# Side-chain replacements in a minibinder against a DUF982 protein

Target, a DUF982 domain-containing protein from the Rhizobium/Agrobacterium group: MTSDVTEANDAVWSSPVRVRVGYGFPETIRGPREALEYLNWRWPVREGTYYIKALKECAACLQRKLPLENVRETFVLASIEAKMLN

Starting binder, 80 residues: SLEEEIEFFREALEQLRKDRKEYEKKIEKYAKEIQEKRKKGESLKEARRKFNKTLDNLQNAGDDYQAAERRLRALEEALQ

Predicted starting complex, target first:
Amino acid sequence: MTSDVTEANDAVWSSPVRVRVGYGFPETIRGPREALEYLNWRWPVREGTYYIKALKECAACLQRKLPLENVRETFVLASIEAKMLN
Amino acid sequence: SLEEEIEFFREALEQLRKDRKEYEKKIEKYAKEIQEKRKKGESLKEARRKFNKTLDNLQNAGDDYQAAERRLRALEEALQ
């Protein structure tokens, strides 16, 4: 079992972002780790300017190189670009 | 009538689609404003406020859209 590495990476935004894939219920994304998982494994199209930027910024934020709210703004734009924003 | 209710919700869905599209344009505008102010070292507070308010409006319109869509589907099934 890995020790506390995931606690350091579990920072959350003050306000979550809701996304919807297809016709299902919206799912709540609470921070950069969840956003990165969505970008890597559940995104409908793996291309686009904001998609690429969101990938890079989520990774940088998990390394504490970017403020949390900057990353949230980019993730919202990527979600609009992919037509996933609820 | 059932048919009048169906038309009401179809019109509501179209208006909500237009509102959401307008909010999305504003979000992109405010995100660009935030980035420009960051480059200049200016305060981000007001631009972030507008961004977040517009995002709240967009997501509320999204909730309204889903509710109207579910109601319309139920009415269409009842008409069969």
């Amino acid at each position: 079992m890995t020790s506390d590495v995931t606690e350091a990476n579990d920072a959350v935004w003050s306000s979550p972002v809701r996304v919807r894939v297809g016709y299902g219920f919206p799912e709540t994304i609470r921070g950069p780790r969840e956003a990165l998982e969505y970008l890597n494994w559940r995104w409908p199209v793996r291309e686009g300017t904001y998609y690429i930027k969101a990938l890079k910024e989520c990774a940088a934020c998990l390394q504490r190189k970017l403020p949390l709210e900057n990353v949230r703004e980019t993730f919202v734009l990527a979600s609009i670009e992919a037509k996933m924003l609820n | 009538s059932l048919e009048e209710e169906i038309e009401f919700f179809r019109e509501a869905l179209e208006q909500l689609r237009k509102d959401r599209k307008e909010y999305e344009k504003k979000i992109e505008k405010y995100a660009k404003e935030i980035q420009e102010k960051r480059k200049k070292g200016e305060s981000l507070k007001e631009a972030r406020r507008k961004f977040n308010k517009t995002l709240d409006n967009l997501q509320n319109a999204g909730d309204d859209y889903q509710a109207a869509e579910r109601r319309l589907r139920a009415l269409e099934e009842a008409l069969q």

The target site combined a helical face (Asn70, Arg72, Glu73, Val76, Leu77, Ile80) with strand residues Arg18 and Arg20 and loop residues including Tyr23, Leu85 and Asn86. The binder approached it with helices 1 and 2.

All structures and effects on binding were computed, not measured. Each step modified the current lead, initially the starting binder. Residues belong to the binder unless assigned to the target.

## Step 1

Glu69, on helix 2 and without a lasting target contact, was changed to Asp. Predicted binding was essentially unchanged, and the lead stayed. The shorter acid only grazed target Tyr23, apparently adding little.

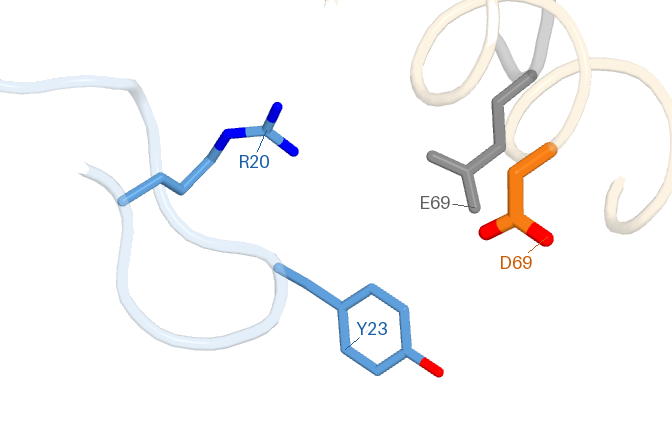
Glu69 to Asp near target Arg20 and Tyr23, with the old side chain gray, the new one orange and target residues blue. Throughout, dashed lines are the polar contacts of just the one model drawn; a bond that most other predictions lack is treated as absent in the text.

## Step 2

Ala31 to Ile and Gln35 to Arg, on helix 1, accompanied Glu69 to Asp. Ala31 had rested against target Leu77, and Gln35 had brushed target Lys53.

The combination was predicted to improve binding and became the current lead. Ile31 packed against target Glu73 and Leu77. Arg35, although near the like-charged target Lys53, formed a salt bridge with target Glu73 and hydrogen bonds to target Thr74 and the Asn70 backbone. These gains probably outweighed the contacts with target Glu73 that Ile34, Arg48 and Phe51 gave up, but neither helix 1 replacement was tested alone.

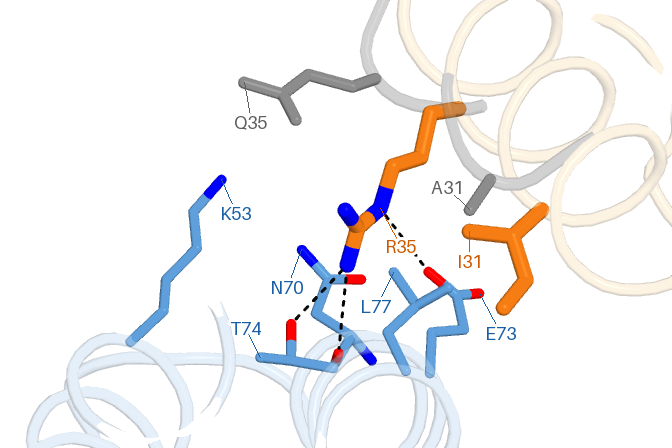
Gln35 to Arg and Ala31 to Ile with target Lys53, Asn70, Glu73, Thr74 and Leu77.

## Step 3

The replacements were Glu24 to Asp, Ile34 to Val, Leu55 to Met and Leu58 to Asp. The original residues met target Ile80, Glu73 (lightly), Val76 and Leu85, respectively.

Predicted binding was severely impaired, with no reliable model of the complex, and the variant was dropped. Placing a charge against target Leu85 was one plausible cause among several.

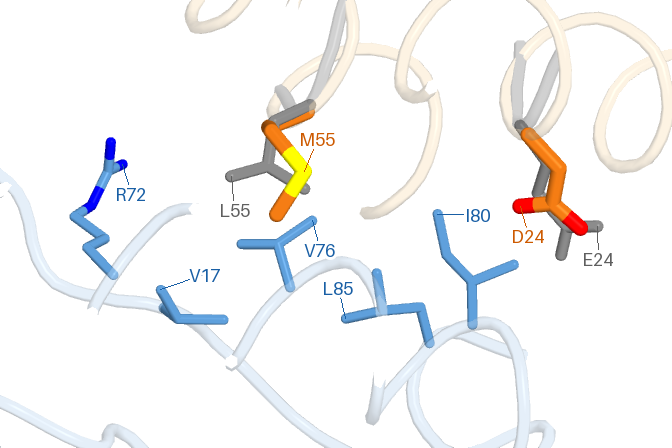
Leu55 to Met and Glu24 to Asp, overlaid on the earlier pose near target Val76, Ile80 and Leu85.

## Step 4

Ile31 to Arg, Arg38 to Lys, Arg48 to Lys and Leu58 to Tyr were combined. Ile31 had lain against target Glu73 and Leu77, Arg38 had bonded to target Asn70 and Glu73, Arg48 had skimmed target Glu69, and Leu58 had covered target Leu85.

The set was predicted to impair binding greatly and was discarded. Arg31 kept the packing and added a salt bridge to target Glu57, while Tyr58 still met target Leu85. Lys38, however, lost both of the arginine's bonds, which may have contributed.

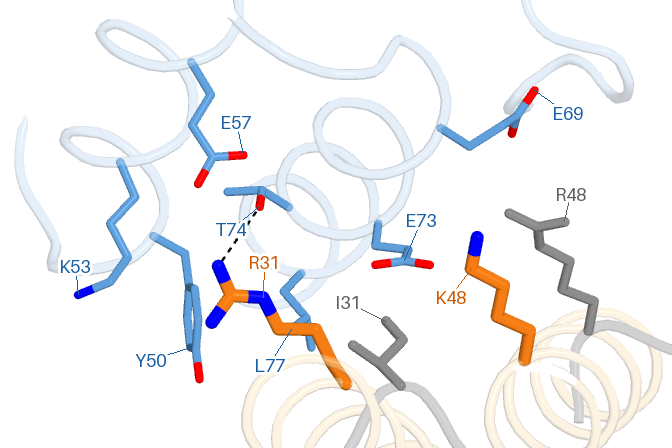
Ile31 to Arg and Arg48 to Lys with target Glu57, Glu69, Glu73 and Leu77.

## Step 5

Leu55, lying against target Val76 from helix 2, became Asn. This impaired predicted binding, so Leu was retained. Asn55 made no stable contact, the binder shifted, and Arg35 lost its hydrogen bond to the target Asn70 backbone. A polar amide was probably a poor partner for nonpolar valine.

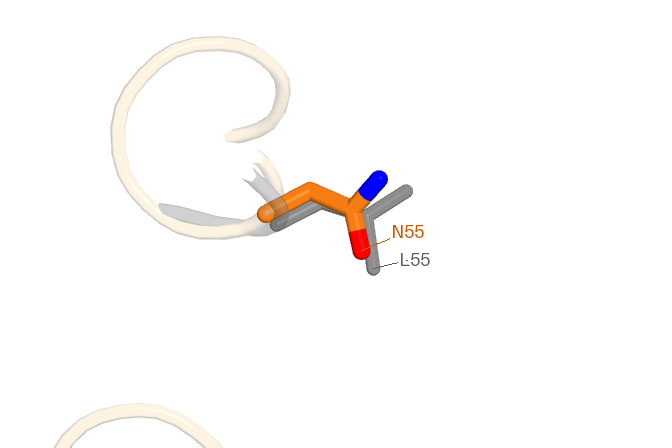
Leu55 to Asn, with the old binder overlaid on the new pose.

## Step 6

This step made Ile34 to Leu, Leu44 to Ile and Gly62 to Pro. Ile34 had grazed target Glu73, Gly62 had brushed target Arg20 and Asn86, and Leu44 had no persistent contact.

The prediction hardly moved, and the lead was kept. Leu34 packed against target Glu73, while Ile44 and Pro62 stayed clear of the target. Asp63 lost its salt bridge to target Arg18, so gains and losses may have cancelled.

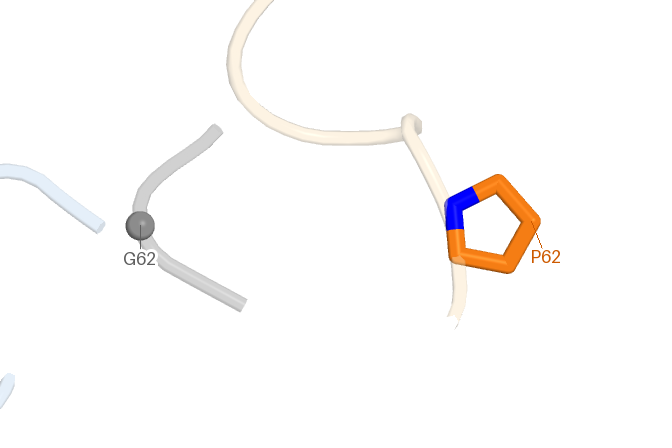
Gly62 to Pro, with the old binder overlaid on the new pose.

## Step 7

Ile31 to Leu, Arg35 to Lys and Lys45 to Glu were applied together. Ile31 had contacted target Glu73 and Leu77, Arg35 had linked target Asn70, Glu73 and Thr74, and Lys45 had no regular partner.

A large impairment of binding was predicted, and none was kept. Leu31 preserved the packing and Glu45 remained unengaged, but Lys35 lost the whole polar network, although Arg48 regained bonds to target Asn70 and Glu73. Arginine's branched, hydrogen-bonding tip may matter here beyond its charge.

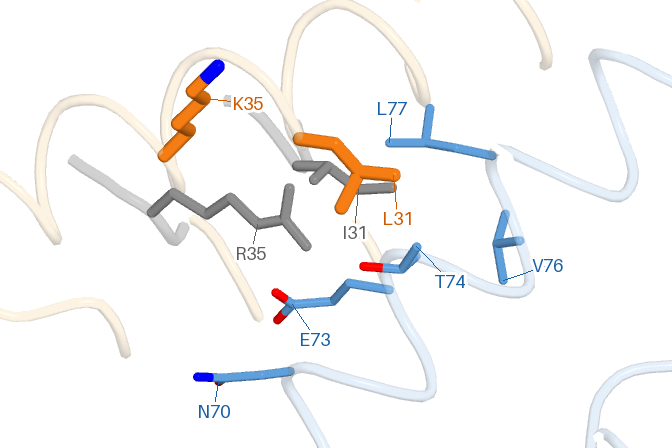
Arg35 to Lys and Ile31 to Leu with target Asn70, Glu73, Thr74 and Leu77.

## Step 8

Ile27, on helix 1 against target Ile80, was changed to Glu. The replacement was predicted to impair binding severely and was rejected. No dependable binding geometry emerged, probably because a carboxylate is costly to bury against a hydrophobic surface.

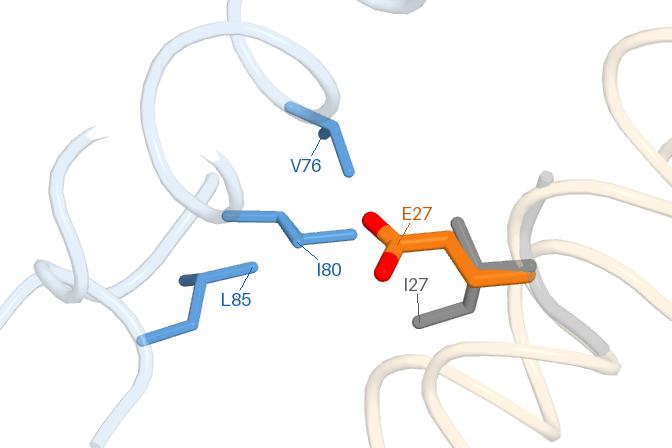
Ile27 to Glu, overlaid on the earlier pose near target Val76, Ile80 and Leu85.

## Step 9

Leu58 to Tyr was tested alone, at the helix 2 contact with target Leu85. Predicted binding held level, and Leu stayed. Tyr58 reached both target Leu85 and Asn86, suggesting room for a ring but no advantage, and making it an unlikely sole cause of the loss in step 4.

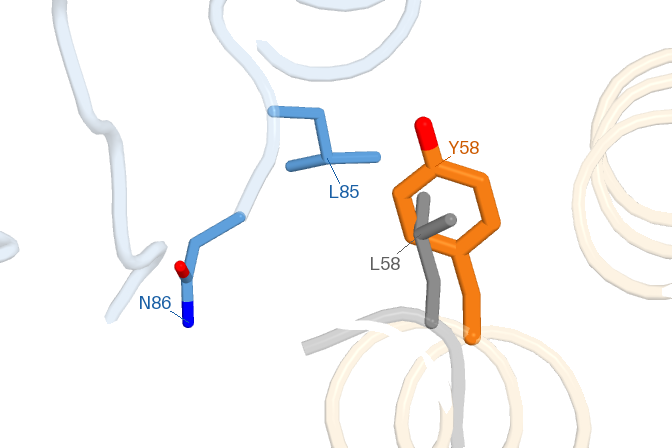
Leu58 to Tyr with target Leu85 and Asn86.

## Step 10

Ile34, at the edge of target Glu73, was shortened to Ala. Predicted binding was greatly impaired, the complex could not be modelled reliably, and Ile was kept. So light a contact did not explain this result; the larger side chain may have supported the binder's own helix packing.

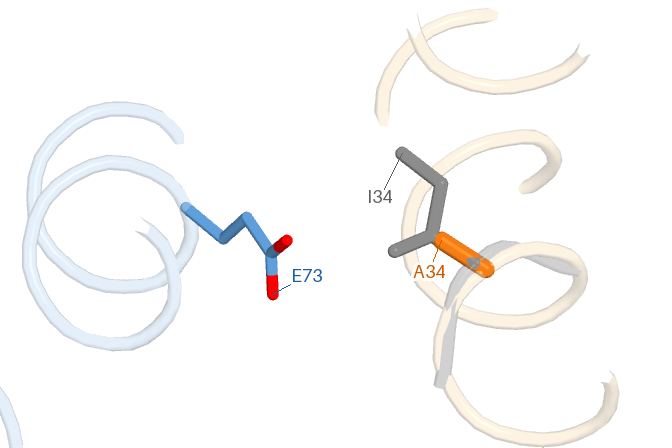
Ile34 to Ala, overlaid on the earlier pose near target Glu73.

## Step 11

Helix 2 received Arg48 to Glu, Asn52 to Arg and Asp63 to Glu. Arg48 had skimmed target Glu69, Asn52 had hydrogen-bonded to target Arg72, and Asp63 had formed salt bridges with target Arg18 and Arg20.

The variant was discarded after a severe predicted impairment of binding, with its placement uncertain. Repulsion was a possible cause, since Glu48 and Arg52 would each face a like charge.

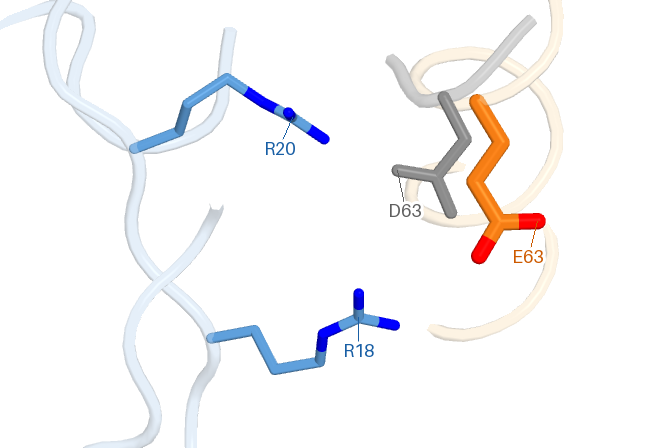
Asp63 to Glu, overlaid on the earlier pose near target Arg18 and Arg20.

## Step 12

Arg73, on helix 2 and just reaching target Tyr23, became Ile. No appreciable change in binding was predicted, and the lead stood. Ile73 made no lasting contact, consistent with a peripheral position.

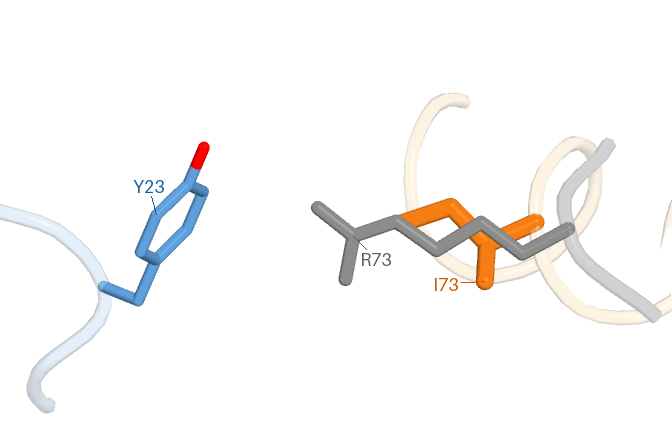
Arg73 to Ile near target Tyr23.

## Step 13

Gln66, which lay against target Arg20 and Tyr23 from helix 2, was replaced with Tyr. This was predicted to improve binding and gave the new current lead. Tyr66 kept the same partners, and the Gln59 backbone gained a hydrogen bond to target Asn86. The ring probably offered a broader packing surface to the flat arginine and tyrosine groups.

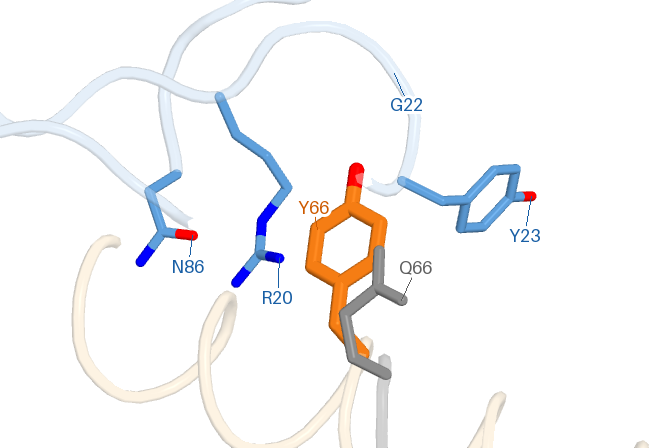
Gln66 to Tyr with target Arg20, Gly22, Tyr23 and Asn86.

## Step 14

The replacements were Arg20 to Tyr, Arg35 to Leu and Tyr66 to Asp. Binder Arg20 had hydrogen-bonded to the target Leu85 backbone, Arg35 had engaged target Glu73 and Thr74, and Tyr66 had covered target Arg20 and Tyr23.

Together they impaired predicted binding and were not adopted. Tyr20 bonded to the backbone of target Leu85 and Asn86, and Asp66 formed a salt bridge with target Arg20, but Leu35 only brushed target Leu77. The new bonds apparently did not offset the lost polar network and ring packing.

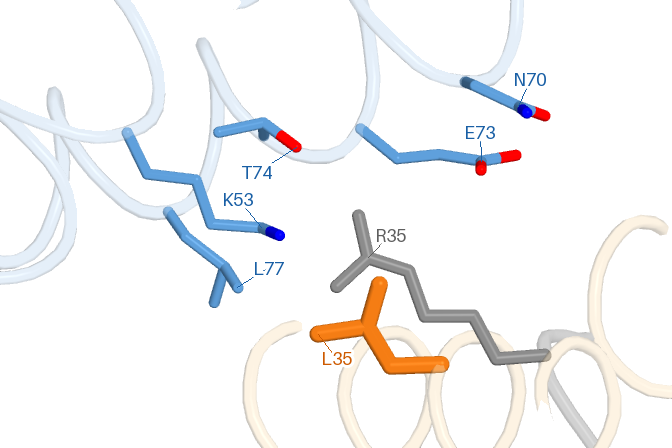
Arg35 to Leu with target Lys53, Glu73, Thr74 and Leu77.

## Step 15

Ile34 to His, Leu55 to Asp and Leu58 to Ile were combined. Ile34 had grazed target Glu73, both leucines had met target Leu85, and Leu55 had also covered target Val76.

The model predicted greatly impaired binding without settling on an arrangement, so the lead stayed. Asp55 was a plausible contributor, given the loss with polar Asn in step 5.

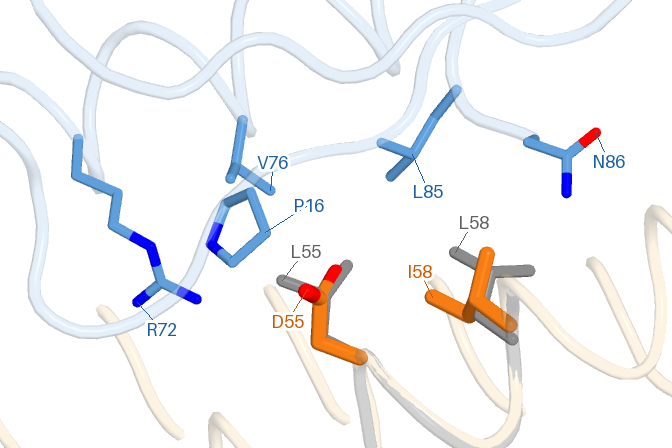
Leu55 to Asp and Leu58 to Ile, overlaid on the earlier pose near target Val76 and Leu85.

## Step 16

Glu24 to Trp, Ile34 to His and Gln59 to Tyr came next. Glu24 had rested on target Ile80, Ile34 had skimmed target Glu73, and Gln59 had packed against and hydrogen-bonded to target Arg18 and Asn86.

Binding was predicted to be strongly impaired, and the set was dropped. Trp24 met target Ile80 and Lys83, His34 hydrogen-bonded to target Glu73, and Tyr59 lay against target Val17, Arg18 and Asn86. These contacts did not explain the loss, though His34 had also featured in step 15.

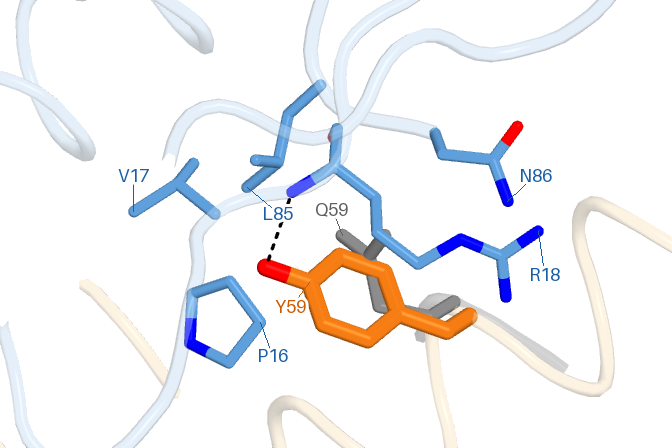
Gln59 to Tyr with target Val17, Arg18 and Asn86.

## Step 17

Arg20 to Lys, Glu28 to Ile, Gln59 to Ser and Tyr65 to Gln were introduced. Binder Arg20 had bonded to the target Leu85 backbone, Glu28 had brushed target Leu77 and Ile80, Gln59 had engaged target Arg18 and Asn86, and Tyr65 had no stable contact.

Predicted binding improved, and this became the current lead. Lys20 kept the backbone bond, Ile28 packed against target Ile80, Ser59 bonded to the target Asn86 backbone, and Gln65 grazed target Arg20. Ile31, Leu58 and Tyr66 gained packing with target Val76, Asn86 and Gly24, respectively. Fuller nonpolar coverage may have helped, but no replacement was isolated.

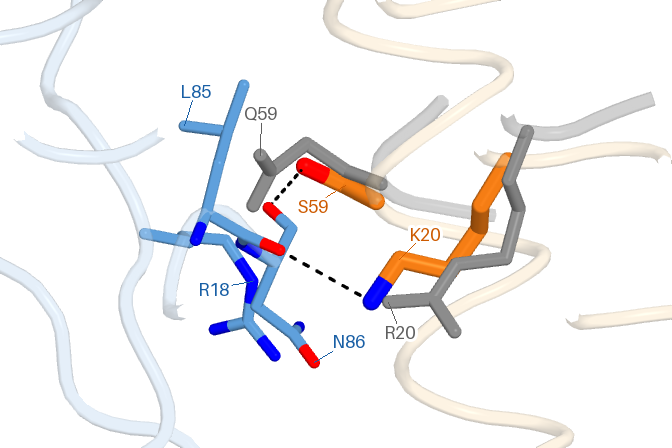
Gln59 to Ser and Arg20 to Lys with target Arg18, Leu85 and Asn86.

## Step 18

Leu58, against target Leu85 and Asn86, was enlarged to Trp. This caused a large predicted impairment of binding and was rejected. Trp58 met target Ile80 instead, Lys20 and Leu55 lost their contacts with target Leu85, and Ile31 left target Val76. As Tyr had been tolerated in an earlier lead, the bulkier indole probably exceeded the available space.

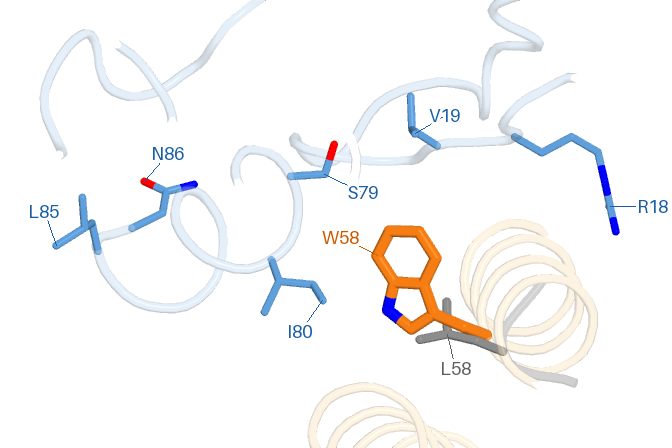
Leu58 to Trp with target Ile80, Leu85 and Asn86.

## Final design

The best design, from step 17, had a confidently modelled interface and was predicted to bind far better than the start. It carried Arg20 to Lys, Glu28 to Ile, Ala31 to Ile, Gln35 to Arg, Gln59 to Ser, Tyr65 to Gln, Gln66 to Tyr and Glu69 to Asp.

Final sequence: SLEEEIEFFREALEQLRKDKKEYEKKIIKYIKEIREKRKKGESLKEARRKFNKTLDNLSNAGDDQYAADRRLRALEEALQ

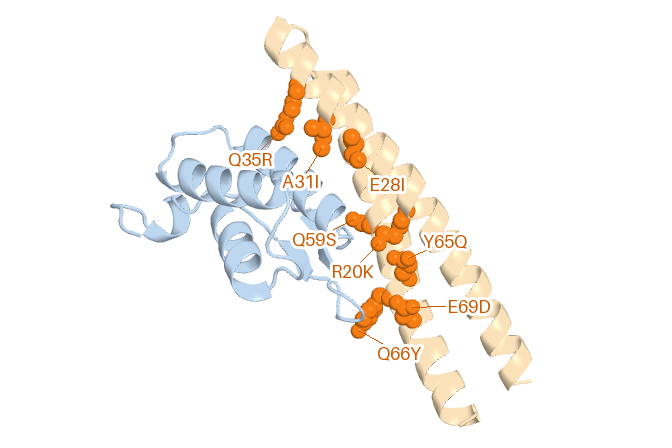
The final complex, with the target pale blue, the binder pale orange and side chains differing from the start as orange spheres.

## What the predictions favored

The predictions favored hydrophobic side chains over target Val76, Leu77, Ile80 and Leu85, supplied by Ile27, Ile28, Ile31, Phe51, Leu55 and Leu58. Position 34 appeared to need Ile or Leu despite little target contact.

Around that patch, the best design placed Arg35 and Arg38 at target Asn70 and Glu73, Asn52 at target Arg72, and Asp63 and Asp69 at target Arg18 and Arg20. Lys20 and Ser59 hydrogen-bonded to the target's terminal backbone. An aromatic ring was favored at position 66, which finally lay against target Arg20 and the Gly24 to Pro26 loop.

The predictions disfavored Glu at position 27, Ala at 34, polar residues at 55 and Trp at 58. Variants that replaced Arg35 or Arg38 also fared worse, although always alongside other changes.